A small helical binder must pay for stripping water from the surface it covers, and the site considered here offers mixed chemistry in return. It lies on a DUF952 domain-containing protein from a Caldilineaceae bacterium, where helices, strands and loops bring aromatic rings, small aliphatic groups and acidic side chains close together. The problem is to complement all of these from one compact scaffold.

The target sequence is: MSSQPTNHAPASVHIFHMLPQQEWDARSDAAIYAPTSLAAEGFIHCTGDTTRLIWVANHFYRQAVGDFVILTIDSTRLQASLQWDEADGFLFPHIYGPLNLDAVTDVQPFPRTDDGQFLPLARDIAQTDT

The starting design, a minibinder of 63 residues, is: MPRTFANEEEYLRDRLQRYQELLEEAQEELERRGGDDAVIADEIFRAEYFLWFLASLLRRARQ

This is the structural model for those sequences.
Amino acid sequence: MSSQPTNHAPASVHIFHMLPQQEWDARSDAAIYAPTSLAAEGFIHCTGDTTRLIWVANHFYRQAVGDFVILTIDSTRLQASLQWDEADGFLFPHIYGPLNLDAVTDVQPFPRTDDGQFLPLARDIAQTDT
Amino acid sequence: MPRTFANEEEYLRDRLQRYQELLEEAQEELERRGGDDAVIADEIFRAEYFLWFLASLLRRARQ
């Protein structure tokens, strides 16, 4: 059986979140992830695909020092509410609450150049500078 | 709970201003520490992303 995509949200079951490697490694709770700065904002920022994630990384985090990781999240396993909020003509999935870590299906390094450019993945040949 | 606002634009302007103030406070604290605090630096980058998001919503509300 397959699900049908809808016009109100992208078809993607998986959503993506980036965070510093150091923060991921230092997490004290094995069951949930709740960043302090993002908790004050009311949601965890995610993207619906890796092309948009790379755009976010290069637009906002290019000057950030250190390594980052990408969490691949199965949105159907989330305990907190998920909303697809429109910004600048694109839909961004936002998790309104702590992320239950059993929804995370993969954790991978976010490749960067020495000058901080976040690199596109081989399978994501779509636009990277928006 | 959030304060009562007359409309979405007024609400978004208030949130934008509050987060701009947060960003300024974080930048000032990082400068006081000589730029040597990875936690505060990360908060600055996250706040800039959130400010972009709020500004995008405000632009849409003005249409």

All structures and outcomes here come from computational prediction, and none from laboratory measurement. Each design is made from the best one so far, called the incumbent, and is compared with it. The first incumbent is the starting design, which cannot be placed on the target with confidence.

## Design 1: F50M

Replacing F50 in the binder's second helix with methionine gives a design that underperforms the incumbent in silico. Neither version settles into a reliable position on the target, so no particular contact can be blamed. Methionine is still hydrophobic, but it trades a flat, rigid ring for a flexible chain, which suggests that hydrophobicity alone is not enough here. F50 stays.

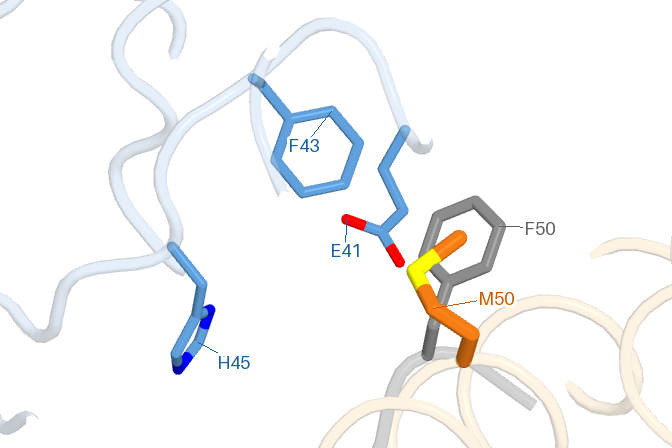
The F50M swap, with the old side chain in gray, the new one in orange and target residues E41, F43 and H45 in blue. Here and below, any dashes link polar atoms that lie close in one sampled model; the text follows the consensus of the predictions, so the two can differ.

## Design 2: F50A

Predicted binding is also weaker when the same phenylalanine becomes alanine. Alanine suits a helix well but offers only a methyl group for packing. The placement remains uncertain, although the two swaps together hint that the ring supplies something useful. The starting design remains the incumbent.

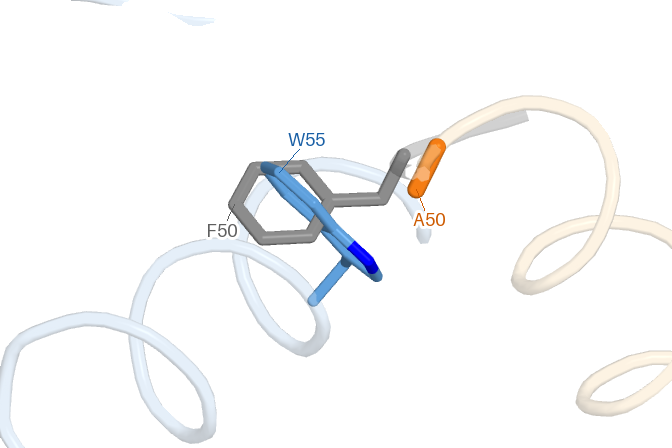
The F50A swap near target W55, with the old binder laid onto the new pose.

## Design 3: R15A

The swap R15A, in the binder's first helix, underperforms in silico. It removes a long, positively charged side chain, which could matter either for approaching an acidic target or for stabilizing the binder's own helices. Without a dependable model of either complex, these possibilities cannot be separated. R15 is retained.

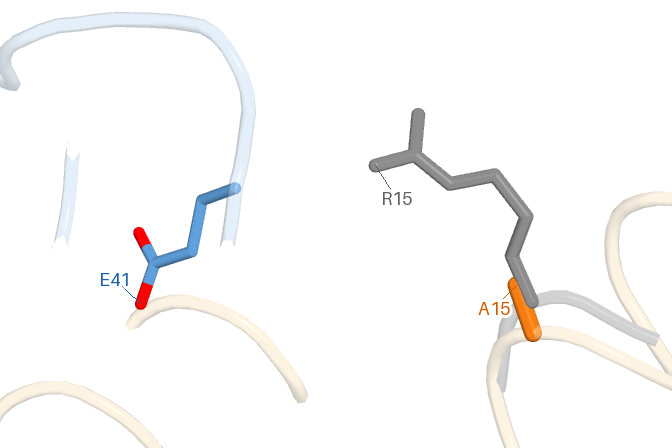
The R15A swap, shown with target E41.

## Design 4: W52I

Changing W52 in the binder's second helix to isoleucine leaves predicted binding about the same, and the tryptophan is kept. Chemically the change is considerable, from a broad indole to a compact branched group. Neither design docks convincingly, however, so the tie says little about what this position could contribute to a well-formed interface.

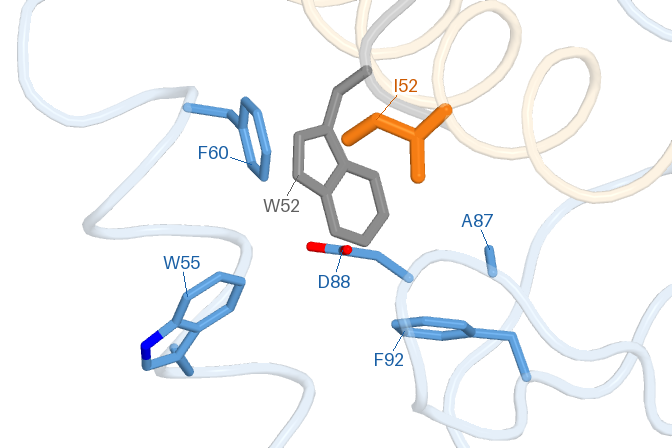
The W52I swap among target residues W55, F60, A87, D88 and F92.

## Design 5: S56F

One turn farther along the same helix, S56F makes predicted binding weaker. A small polar side chain gives way to a bulky ring, and crowding is a possible cause, but there are still no trustworthy contacts against which to check that idea. Extra hydrophobic surface is not automatically a gain, and the swap is dropped.

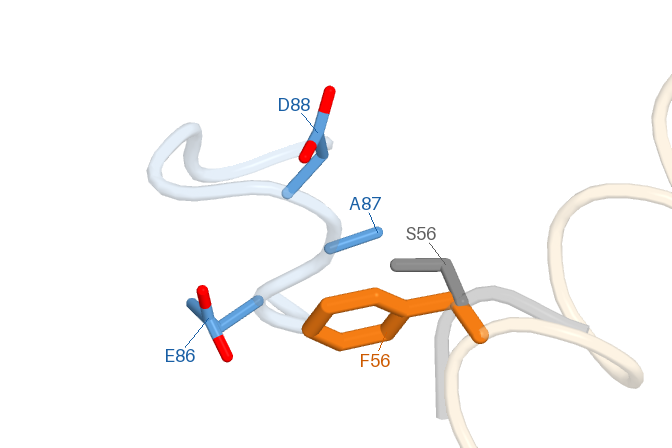
The S56F swap beside target residues E86, A87 and D88.

## Design 6: D42L

With D42L, toward the start of the second helix, the design outperforms the incumbent in silico by a wide margin. For the first time the binder takes up a well-defined position, with its new leucine resting against target P20.

Aspartate and leucine branch at the same carbon, but a carboxylate is costly to remove from water, whereas leucine's methyl groups are well matched to the nonpolar ring of proline. Leucine also favors a helix more than aspartate does. A reasonable inference is that the swap removes a poorly placed charge and supplies a hydrophobic anchor in one step. This design becomes the incumbent.

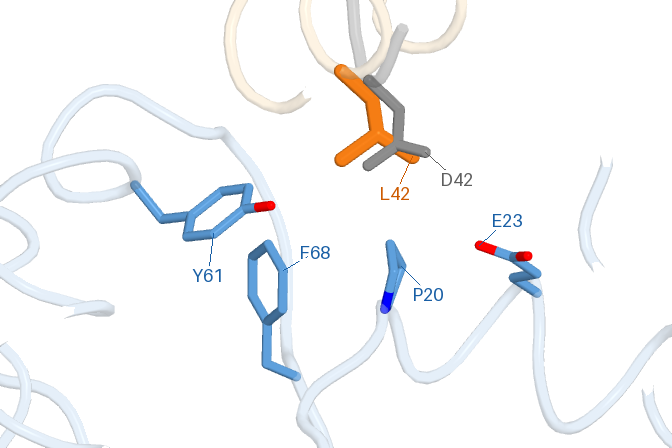
The D42L swap with target residues P20, E23, Y61 and F68.

## Design 7: F53V and S56L

Two swaps in the second helix, F53V and S56L, together make predicted binding far weaker. In the incumbent, binder F53 lies against target F43, D85, A87 and H94, while binder S56 touches target A87 and forms a hydrogen bond to the backbone of target D88. After the swaps, the binder no longer has a reliable placement.

Valine may be too short to fill the ring's space, and leucine may be too large for the serine's, besides lacking its hydroxyl. Because the changes come together, the loss cannot be assigned to either one. Both are discarded.

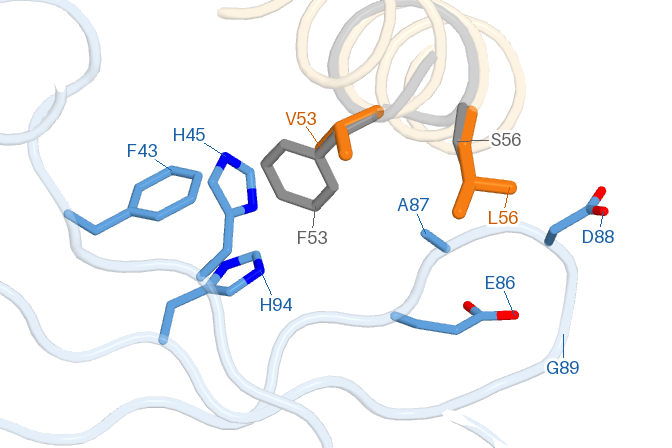
The F53V and S56L swaps, with the variant laid onto the earlier design's pose, near target F43, H45, E86, A87, D88, G89 and H94.

## Design 8: F53H

The single swap F53H underperforms the incumbent in silico. Histidine keeps the contacts with target A87 and H94 and adds one with F92, but it loses those with F43 and D85. Its ring is smaller and more polar than that of phenylalanine, and its nitrogens need hydrogen-bond partners when buried. The position therefore seems to prefer a nonpolar ring, and binder F53 is kept.

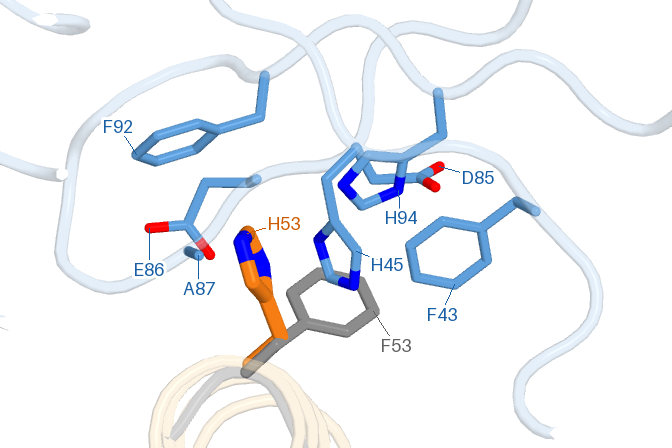
The F53H swap amid target F43, H45, D85, E86, A87, F92 and H94.

## Design 9: A41R and S56A

Predicted binding is stronger when A41R and S56A are made together, toward opposite ends of the second helix. Binder A41 has no consistent partner on the target, whereas R41 reaches the backbone of target Q63 and forms a hydrogen bond. At position 56, alanine gives up the serine's hydrogen bond to target D88 but stays against A87. Elsewhere, binder L42 gains a contact with target Y61.

The benefit could come from the new hydrogen bond, the added packing or alanine's preference for helices, so neither swap can be credited alone. The result does show that the bond to D88 is dispensable in this combination. Both swaps pass into the new incumbent.

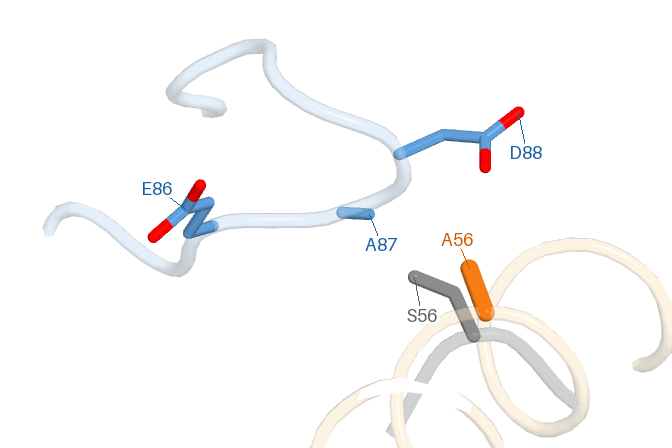
The S56A swap next to target E86, A87 and D88.

## Design 10: W52F

Exchanging binder W52 for phenylalanine produces a design that greatly underperforms in silico. Both rings touch the same target residues, W55, F60, A87, D88 and F92, so the identity of the neighbors does not explain the drop. Elsewhere, binder F53 gains a contact with target F92, and binder R60 loses its salt bridge to target E86.

One interpretation is that the smaller ring fills the space less completely and lets this end of the helix shift. The tie for W52I is compatible with that view, since it arose in a binder with no settled interface to lose. W52 stays.

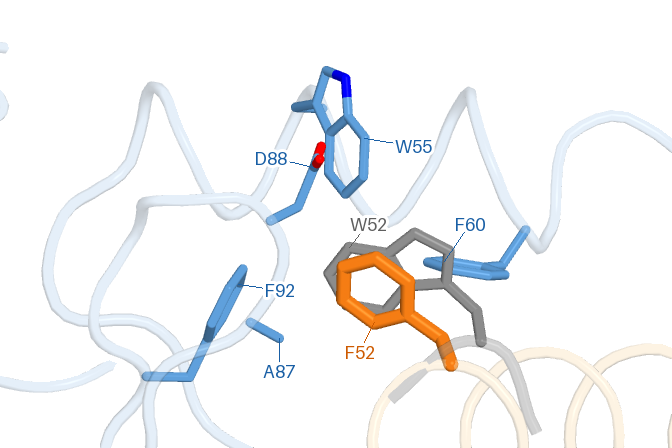
The W52F swap surrounded by target W55, F60, A87, D88 and F92.

## Design 11: F45A

Trimming F45 in the binder's second helix to alanine yields stronger predicted binding. The phenylalanine touches target Y61, Q63 and A64, and the alanine keeps only Y61. At the same time, binder A38 comes into contact with target V65.

The large ring may have been propping the helix away from this target loop, so that a methyl group allows a better fit. A side chain can touch several residues and still hinder the interface as a whole. F45A is carried forward.

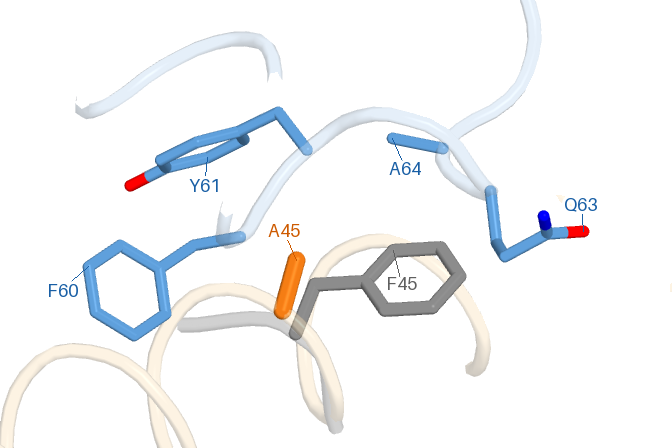
The F45A swap facing target F60, Y61, Q63 and A64.

## Design 12: L57A

The design carrying L57A, late in the second helix, outperforms the incumbent in silico. The leucine only grazes target E86, and the alanine makes no lasting contact with the target, so no new interaction accounts for the gain. Possibly a bulky nonpolar group is an unhelpful neighbor for a carboxylate that needs water or a positive partner. This design is the new incumbent.

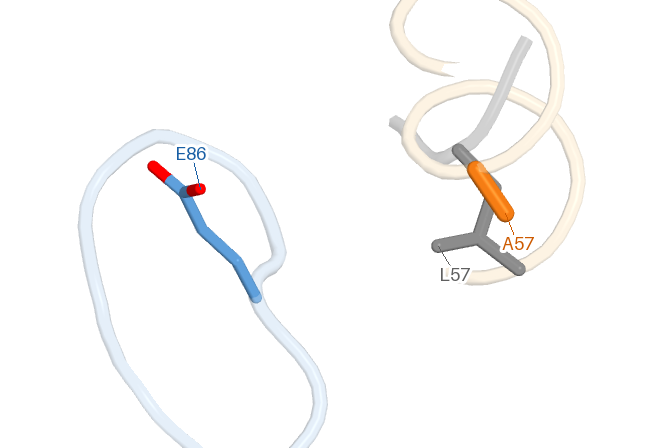
The L57A swap, shown with target E86.

## Design 13: L42I

Predicted binding is essentially unchanged when binder L42 becomes isoleucine. In the incumbent, the leucine meets target P20, Y61 and F68. Isoleucine, which branches closer to the backbone, retains only P20, and binder Y49 also loses its contact with target Y61.

That these losses cost so little suggests that the main requirement at position 42 is a nonpolar group against P20 in place of the original charge. With no gain to justify a change, leucine stays.

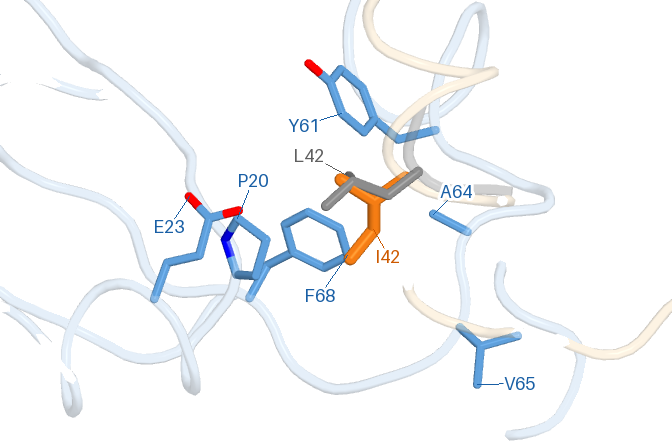
The L42I swap with target P20, E23, Y61, A64, V65 and F68.

## Design 14: F50Y

The F50Y design performs on a par with the incumbent in silico. Either ring lies against target E41 and F43, and the added hydroxyl brings no new partner. Methionine and alanine both underperformed here, so the three swaps are consistent with a preference for an aromatic ring, although the earlier two were made before the binder had a settled position. F50 is retained.

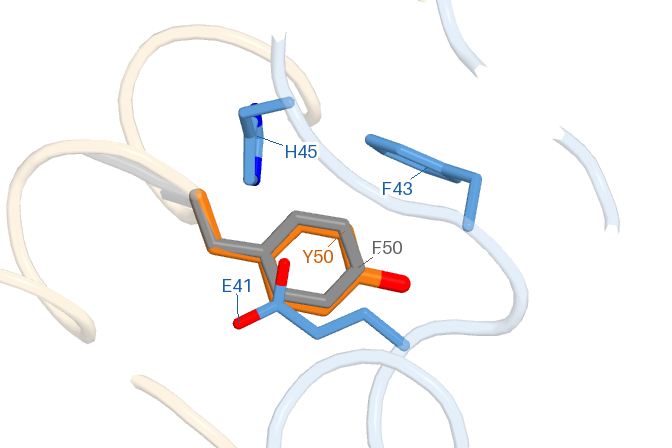
The F50Y swap alongside target E41, F43 and H45.

## Design 15: R41H

Swapping binder R41 for histidine weakens predicted binding. In the current incumbent the arginine only brushes target Q63, A64 and V65. Histidine appears more engaged, forming a hydrogen bond to the backbone of Q63 and resting against Q63 and V65, so the contacts do not explain the outcome. Arginine may help through its positive charge near an acidic protein, or through its greater helix propensity. It remains in place.

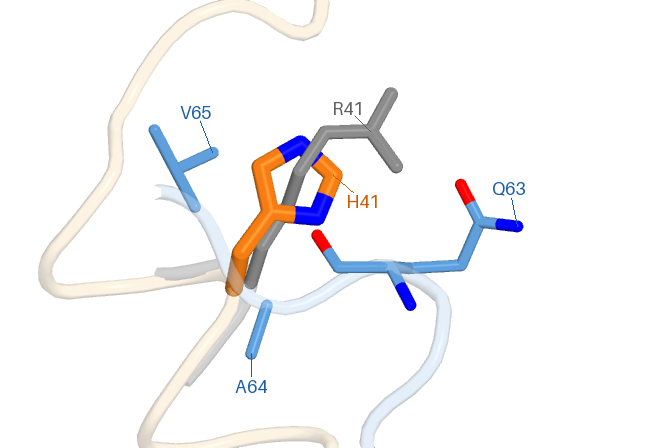
The R41H swap near target Q63, A64 and V65.

## Design 16: Y49Q

In the middle of the second helix, Y49Q makes no appreciable difference to predicted binding. The tyrosine sits against target H45, V56, F60 and Y61. Glutamine loses V56, keeps the others and adds a hydrogen bond to Y61. The polar interaction may compensate for the reduced packing, which would mean that this position can be satisfied in two ways. The incumbent keeps Y49.

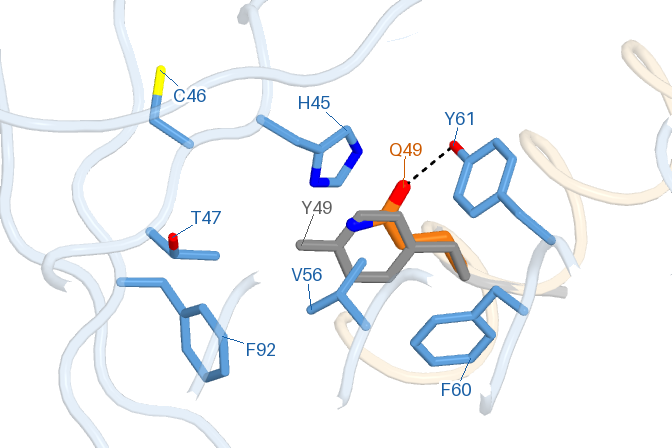
The Y49Q swap among target H45, C46, T47, V56, F60, Y61 and F92.

## What the target asks of a binder

The best design overall is design 12, which carries A41R, D42L, F45A, S56A and L57A. Its predicted binding is far stronger than that of the starting design, and its interface is modelled with confidence.

Its sequence is: MPRTFANEEEYLRDRLQRYQELLEEAQEELERRGGDDAVIRLEIARAEYFLWFLAAALRRARQ

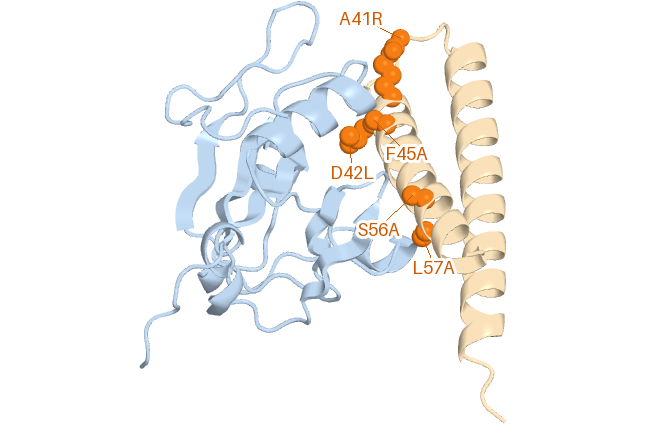
The whole final complex, with the target in pale blue, the binder in pale orange and the side chains that differ from the start as orange spheres.

The predictions favor an interface carried mainly by the binder's second helix. Near one end, position 42 needs an aliphatic side chain, leucine or isoleucine, against target P20. Farther along, they favor tryptophan at 52, spanning target W55, F60, A87, D88 and F92, and phenylalanine at 53, against target A87 and H94. Position 50 accepts phenylalanine or tyrosine beside target E41 and F43, and position 49 accepts tyrosine or glutamine.

Polar contacts border this core in the model. Binder R46 and R60 form salt bridges with target E23 and E86, respectively, and binder Y19, from the first helix, forms a hydrogen bond to the backbone of target A40, though none of these positions is tested by a swap. Arginine is favored over histidine at binder position 41.

Around the anchors, the predictions favor small side chains, with alanine at 45 and 57 and, on less direct evidence, at 56. They argue against bulk at those positions, an aspartate at 42, methionine or alanine at 50, and a smaller ring at 52 or 53.